The target is a ketoreductase (KR) domain-containing protein from Botrytis.

Target sequence: MAFVLRRLHSQFMVKVPKPTTSFEGKTSIITGGNTGLGFEAAKYYLELKASRVILACRSLDKADKAKLELEQTFAIREDIVETWQVDLPSYASVIEFFEKAKTLPRLDVMLLNAGILTKEYRVAEDNESTITVNVVSTFLIAFSLMPKLKETAKYFGTTPYMTVVSSDCTSLVISRNGKVMIHSNL

Starting minibinder: MITEYRRGNIRSEFDSSAEPPILYIYYSDDDLEKPIIIRIQMQGLTLEDAEGLVDLFEEYNKSQ

A model of the two together, with the target as the first chain:
């Protein structure tokens, strides 16, 4: 068994790869889409005429505020922007979330935000285990939705795209026996 | 520097010069006309981690 410690050096806004084509007809899921990178990605997908943008957030109140802001900015009158709840520390919530996503007619784009630390978060004794759960839950979502991505690629002849990013607080360590250890190195 | 790693139907490119490092995974299947692209960008991601993630994706896919 080998553990590799990781350093997380800075706050970083990870750039989403720019597609050159219309998103018309396409469905996207963005975890943490109410702020930051996720919110900017949602704006970009809507600029490209995405037919369905799902903001998957821990707080439905914050997700609903982001939805309203997007709808006003783009003059949207249809239910193109959806808000779903996912609480990454809760495996029951994560399972419910990806089982719901499997029922989508198609899934073309995923932006998964693997780990976010706040200043309050760094004080808690469970700091590392909460980060570990969020990262593990994010990859669990990624693995569980691979079949939906494959289904979409096969049926529509397109290239679905998944981006997994981490913010300024997480490094991933995967042991050969499947254990995952997350360490924040400041 | 870009390092390639291949396991089964999965090809990967690990870019250790990016900040944060980037792992591109191109997942192919006999039933797919085009690969699924998975982009993972994480501070502190090493080549060993990148290869481990590819291995996990392949093992999970085979268990389906």
């Amino acid at each position: 068994m080998a553990f590799v410690l990781r350093r997380l050096h800075s706050q970083f806004m990870v750039k989403v790869p720019k597609p050159t084509t219309s998103f018309e007809g396409k469905t996207s899921i963005i975890t943490g889409g109410n702020t930051g990178l996720g919110f900017e990605a949602a704006k970009y997908y809507l600029e490209l005429k995405a037919s369905r943008v799902i903001l998957a957030c821990r707080s439905l109140d914050k997700a609903d505020k982001a939805k309203l802001e997007l709808e006003q900015t783009f003059a949207i009158r249809e239910d193109i922007v959806e808000t779903w709840q996912v609480d990454l520390p809760s495996y029951a919530s994560v399972i419910e979330f990806f089982e719901k996503a499997k029922t989508l007619p198609r899934l073309d784009v995923m932006l998964l935000n693997a780990g976010i630390l706040t200043k309050e978060y760094r004080v808690a004794e469970d700091n590392e285990s909460t980060i570990t759960v969020n990262v593990v839950s994010t990859f669990l979502i990624a693995f569980s939705l691979m079949p939906k991505l494959k289904e979409t690629a096969k049926y529509f002849g397109t290239t679905p795209y998944m981006t997994v990013v981490s913010s300024d607080c997480t490094s991933l360590v995967i042991s050969r026996n499947g254990k995952v250890m997350i360490h924040s190195n400041l | 520097m870009i390092t390639e790693y291949r396991r089964g139907n999965i090809r990967s490119e690990f870019d250790s010069s990016a900040e944060p490092p980037i792992l591109y995974i191109y997942y192919s299947d006999d039933d797919l006309e085009k690969p699924i692209i998975i982009r993972i960008q994480m501070q502190g991601l090493t080549l060993e981690d990148a290869e481990g993630l590819v291995d996990l994706f392949e093992e999970y896919n085979k268990s389906q």

Every structure and binding outcome described here was computed, not measured.

## Variant 1: I37V

I37V made the binder less likely to bind, by the model. In the binder's fourth strand, Ile37 had rested against target Thr159 and Tyr161 and formed backbone hydrogen bonds with target Met162. Valine also suits a strand but is a carbon shorter, so it may have covered that surface less well. The variant had no reliable pose to test this against, and the starting design remained the incumbent.

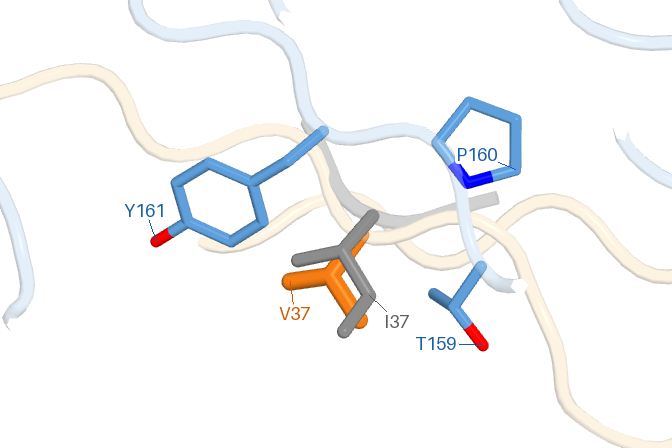
I37V overlaid on the earlier pose near target Thr159, Pro160 and Tyr161, with the old side chain gray, the new one orange and target residues blue. The close-ups each come from a single predicted structure, whose polar contacts are dashed; the discussion ignores those that don't recur across predictions.

## Variant 2: E19Y+F57A

E19Y+F57A was predicted to destabilize the complex and was discarded. Binder Glu19, in a loop, had made no lasting target contact, whereas Phe57, in the binder's helix, had lain against target Phe143 and Met146. Removing a ring from that hydrophobic patch seemed the likelier cause, although the mutations were not separated and the model could not place the variant with confidence.

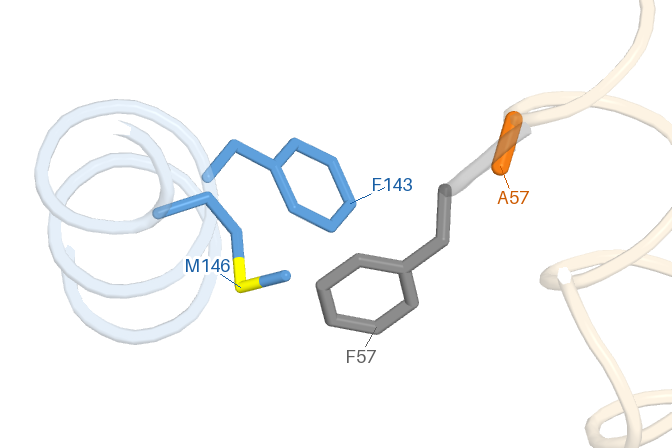
F57A superimposed on the earlier pose beside target Phe143 and Met146.

## Variant 3: D49R+L53A

With D49R+L53A, the modelled interface deteriorated, and neither mutation was kept. In the binder's helix, Asp49 had only grazed target Val4 and Leu172, while Leu53 had nestled against target Phe139 and Leu172. Alanine could have left a hollow there, and arginine brought a long, charged group close to nonpolar residues. Without a dependable pose, either explanation remained possible.

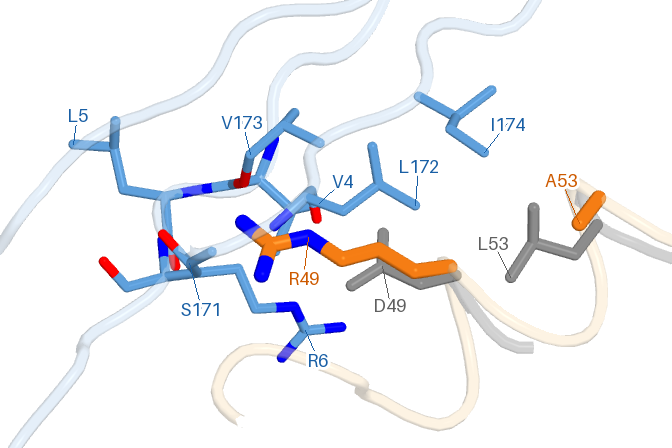
D49R and L53A overlaid on the earlier pose near target Val4, Leu172 and Ile174.

## Variant 4: E19A+L53F

By the model, E19A+L53F was less likely to bind than the incumbent. No convincing pose emerged, and the variant was dropped. Binder Glu19 had no steady partner to lose, which pointed to Leu53 and its fit against target Phe139 and Leu172. Both a smaller and a larger replacement had now fared worse, suggesting that the site favored leucine's size and shape, though each had come with another mutation.

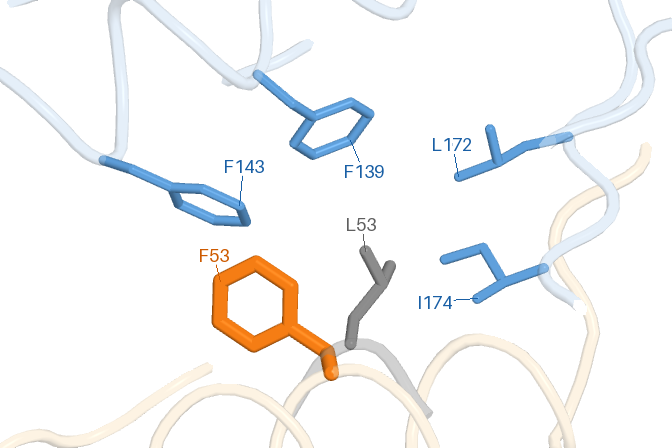
L53F superimposed on the earlier pose among target Phe139, Phe143, Leu172 and Ile174.

## Variant 5: D31E+M42H

D31E+M42H was predicted to destabilize the complex, so the starting design stayed. Binder Asp31, in a loop, had formed a salt bridge with target Lys154, and glutamate preserved the necessary charge. Binder Met42, in the fourth strand, had touched target Phe139 and Leu172. A rigid, polar histidine was plausibly a poor substitute for flexible methionine, but the pose was too uncertain to confirm this.

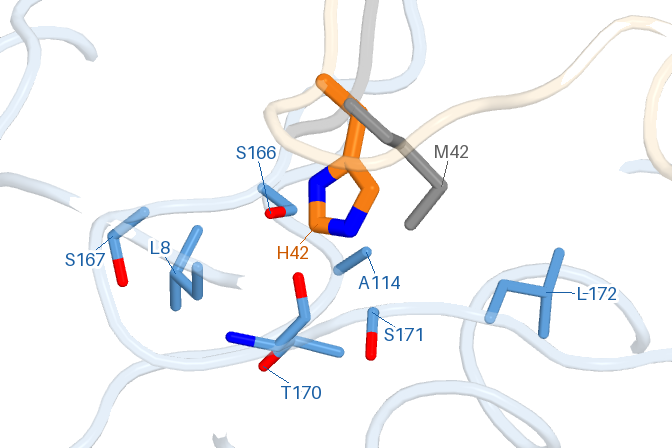
M42H overlaid on the earlier pose near target Ser166, Ser167 and Leu172.

## Variant 6: Y60R

Y60R improved the modelled interface and became the incumbent. Tyr60, in the binder's helix, had contacted target Phe143 and Ser144. Arginine retained only the Phe143 contact, and binder Ile36 gained one with target Pro160. Arginine can lie along an aromatic ring while leaving its charge exposed to water, which may have suited this spot, but the contacts did not clearly explain the gain.

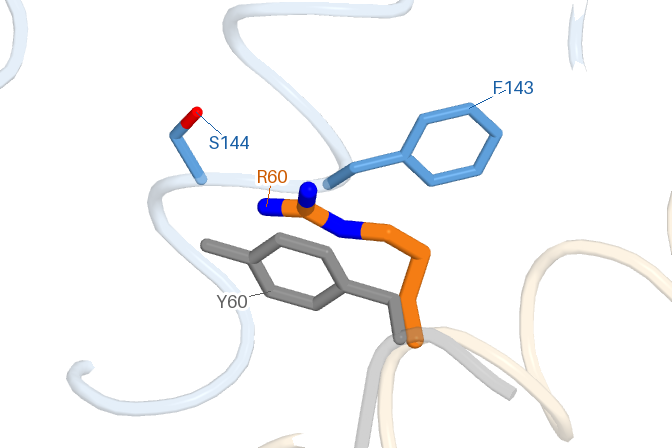
Y60R beside target Phe143 and Ser144.

## Variant 7: L32I+Q43P

L32I+Q43P left the modelled interface about as good as before and was not adopted. In its binder loop, Ile32 met target Ala153 and Lys154 just as leucine had. Just past the fourth strand, binder Gln43 had touched target Cys169; proline instead lay against target Ser171 and accepted a hydrogen bond from it through the backbone. The pose shifted, apparently trading one arrangement for a comparable one.

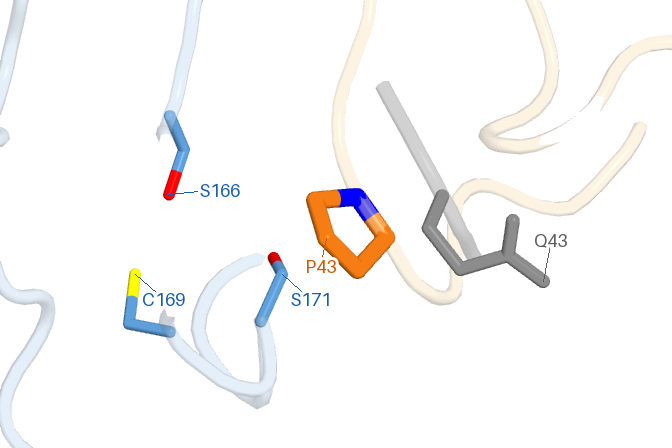
Q43P near target Ser166, Cys169 and Ser171.

## Variant 8: I40A

I40A made the binder far less likely to bind, by the model, and was rejected. From the binder's fourth strand, Ile40 had pressed against target Phe139 and Val164, linking the target's helix to its strand. Alanine could not be expected to fill that space, and the variant had no trustworthy pose. As a lone mutation, it gave direct evidence that the predicted complex depended on this side chain.

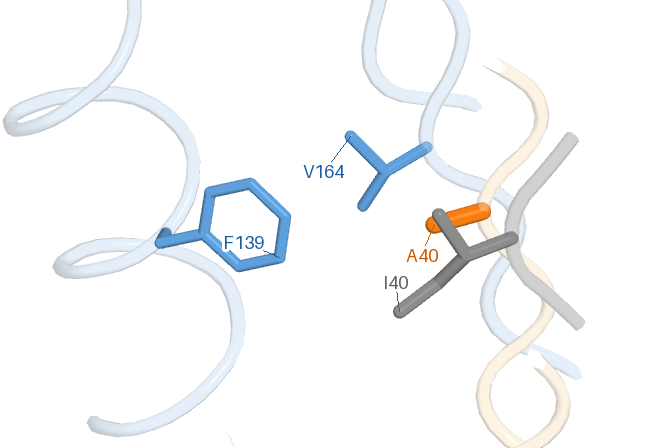
I40A beside target Phe139 and Val164.

## Variant 9: Q41E+M42L

The modelled interface deteriorated with Q41E+M42L, leaving the incumbent in place. Binder Glu41 preserved glutamine's backbone hydrogen bonds to target Val164 and Ser166. Binder Leu42 still touched target Phe139 and Ser166 but lost methionine's contact with Leu172. A new hydrogen bond from binder Tyr27 to target Lys150 did not compensate. Leucine's shorter reach may have been responsible, although the added charge at position 41 could also have contributed.

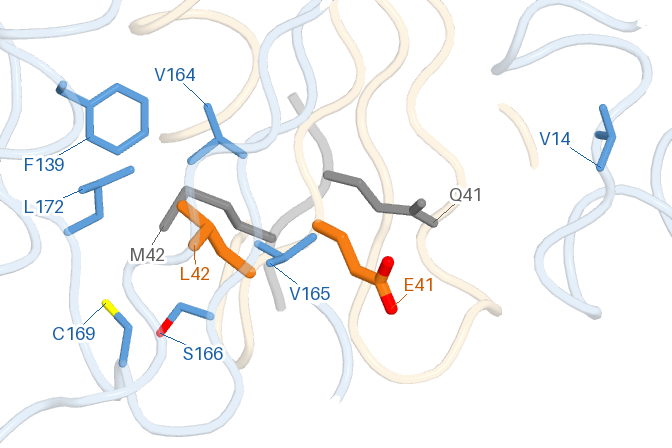
M42L and Q41E near target Phe139, Val164, Ser166 and Leu172.

## Variant 10: L32I+Q41N

L32I+Q41N was predicted to destabilize the complex severely and was set aside without a credible pose. Binder Leu32 had contacted target Ala153 and Lys154, and isoleucine had been tolerated there in variant 7, so suspicion fell on Q41N. Binder Gln41 had paired through its backbone with target Val164 and Ser166. Asparagine, like the glutamate tried before, is generally less favorable in strands than glutamine and may have disturbed that pairing.

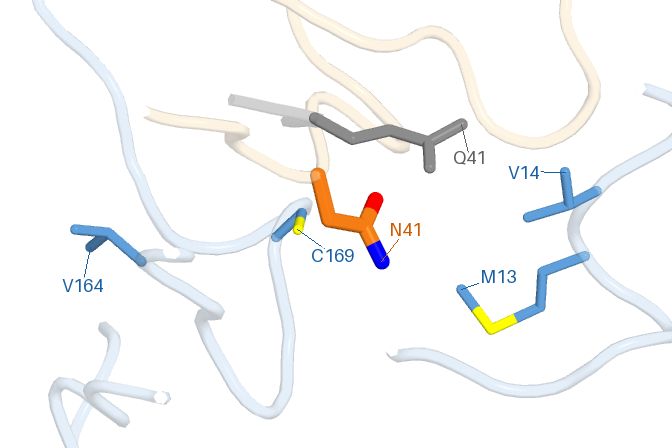
Q41N near target Met13, Val14, Val164 and Cys169.

## Variant 11: E33R+D49E

E33R+D49E was less likely to bind, by the model, and was not retained. Binder Arg33, in a loop, settled against target Gly157, which glutamate had merely brushed. Binder Glu49, however, lost aspartate's contact with target Leu172. As the pose shifted, binder Tyr27 gained a hydrogen bond to target Lys150, but binder Ile36 left target Met146 and Pro160, and binder Met42 left target Ser166. The lost packing probably outweighed the gains, whichever mutation caused it.

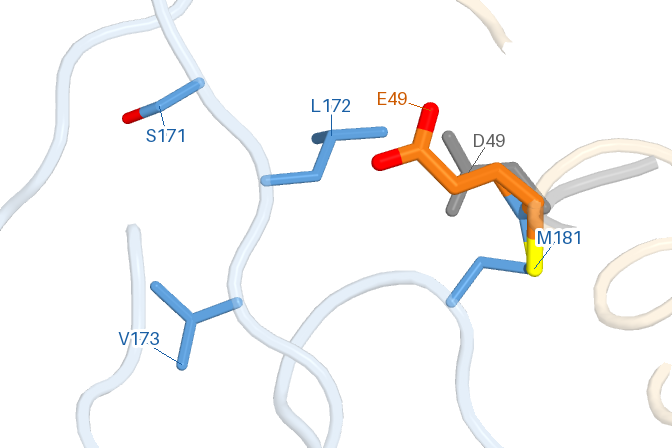
D49E near target Ser171, Leu172, Val173 and Met181.

## Variant 12: D31E+D49Q

D31E+D49Q was predicted to stabilize the complex greatly and became the new incumbent. Binder Glu31 kept the salt bridge to target Lys154. Where binder Asp49 had simply touched target Leu172, glutamine also hydrogen-bonded to its backbone and reached Ile174. Binder Gln43 gained backbone pairing with target Ser166 and a contact with Ser167.

Glutamine is about the size of glutamate, but is neutral and can donate hydrogen bonds, which may have suited this largely nonpolar strand better than the charged residues tried. The new contacts pointed to D49Q, though its effect was not isolated.

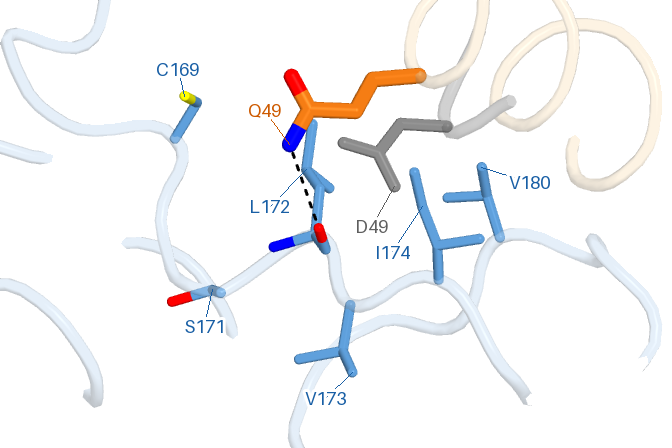
D49Q near target Cys169, Leu172 and Ile174.

## Variant 13: M42D+L56F

With M42D+L56F, the modelled interface deteriorated sharply, and the incumbent stood. Binder Met42 had been surrounded by target Phe139, Ser166, Cys169 and Leu172, and binder Leu56, in the helix, had touched target Val180 and Ile182. Aspartate would put a charge in a largely hydrophobic pocket, while phenylalanine might crowd its neighbors. No reliable pose was available to distinguish these effects.

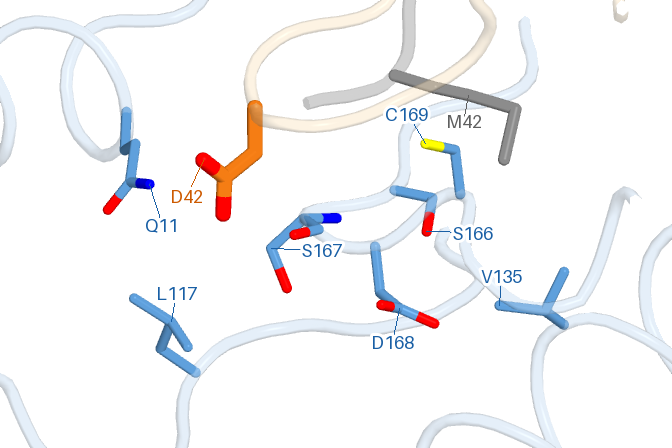
M42D overlaid on the earlier pose near target Val135, Ser166, Asp168 and Cys169.

## Variant 14: I25M+L32I

By the model, I25M+L32I was more likely to bind, and it took over as the incumbent. Position 25, in the binder's third strand, had no steady target contact before or after. Binder Ile32 kept leucine's contacts with target Ala153 and Lys154, while binder Ile36 lost its contact with target Met146. These contacts did not explain the improvement. A change in the binder's internal packing was possible, but neither mutation could be credited alone.

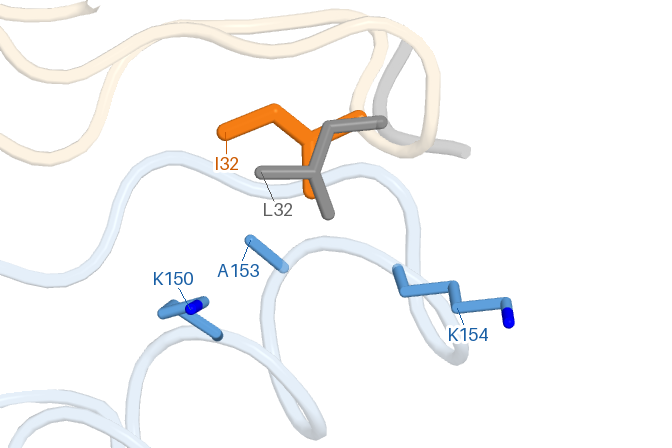
L32I beside target Lys150, Ala153 and Lys154.

## Variant 15: I36L+L56R

I36L+L56R was predicted to destabilize the complex and was discarded. In the binder's fourth strand, Leu36 kept isoleucine's contacts with target Leu149 and Pro160 but exchanged Lys150 and Ala153 for Met146. Binder Arg56 stayed against target Phe143, lost Ile182 and hydrogen-bonded to the backbone of target Leu186. Binder Tyr27 also gained a contact with target Met146, and binder Ile32 and Asn61 with target Lys150. Despite these additions, the original side chains may have fitted better, with isoleucine also favoring the strand conformation.

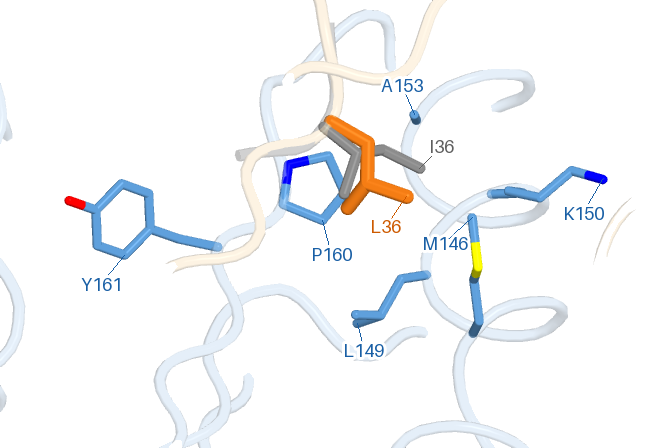
I36L among target Met146, Leu149, Lys150, Ala153 and Pro160.

## Variant 16: E33P+N61I

E33P+N61I left the predicted stability of the complex essentially unchanged, so the incumbent was retained. Binder Pro33 touched target Gly157, where glutamate had made no steady contact. In the binder's helix, Ile61 rested on target Met146, which asparagine had only skimmed. Binder Asp29 and Glu31 formed salt bridges with target Lys150, but Glu31 gave up Lys154, and binder Ile36 traded target Ala153 for Met146. The gains and losses appeared to cancel.

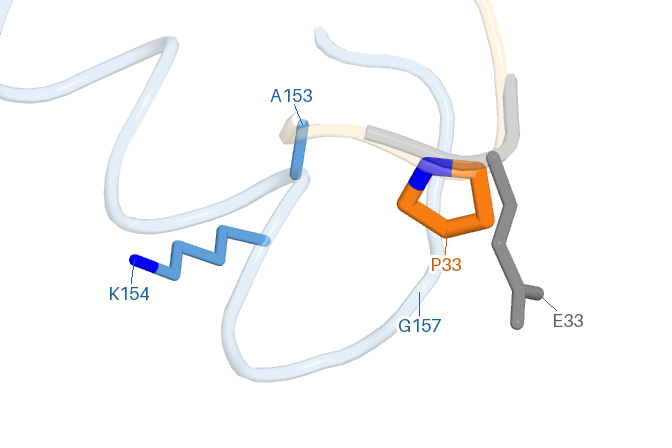
E33P near target Ala153, Lys154 and Gly157.

## The final design and what the target favors

The best design was variant 14, carrying I25M+D31E+L32I+D49Q+Y60R. By the model, it was far more likely to bind than the starting design, and its interface was predicted with confidence.

Final sequence: MITEYRRGNIRSEFDSSAEPPILYMYYSDDEIEKPIIIRIQMQGLTLEQAEGLVDLFEERNKSQ

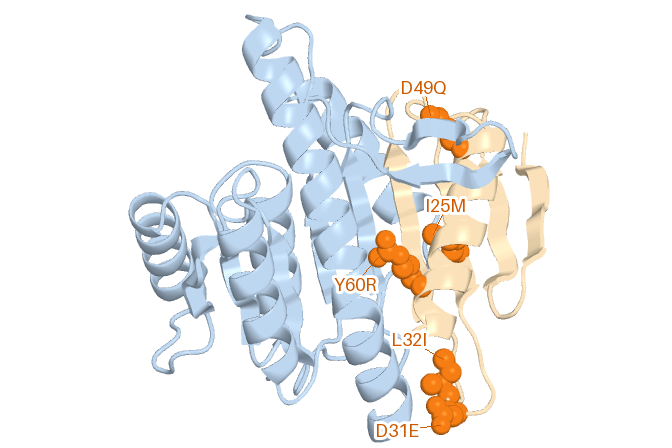
The whole final complex, with the target pale blue, the binder pale orange and side chains that differ from the start as orange spheres.

The predictions favored a binder strand, spanning Ile37 to Gln43, paired through its backbone with target Pro160, Met162, Val164 and Ser166. Isoleucine was preferred at binder positions 37 and 40 and, less certainly, at 36. Glutamine at 41 and a long, flexible methionine at 42 outperformed every variant that replaced them.

Alongside the strand, the models favored hydrophobic cover for target Phe139, Phe143, Met146 and Leu172, supplied by binder Ile38, Ile40, Met42, Leu53, Leu56 and Phe57. Around that core, they favored neutral glutamine at binder position 49 to hydrogen-bond with the backbone of target Cys169 and Leu172, arginine at 60 against target Phe143, and an acidic residue at 31 facing target Lys154.

The predictions argued most clearly against shrinking binder Ile37 or Ile40. Paired mutations also cautioned against alanine at 53 or 57, bulkier residues at 53 or 56, and polar or charged residues at 42. Extra contacts around the rim did not by themselves improve predicted binding.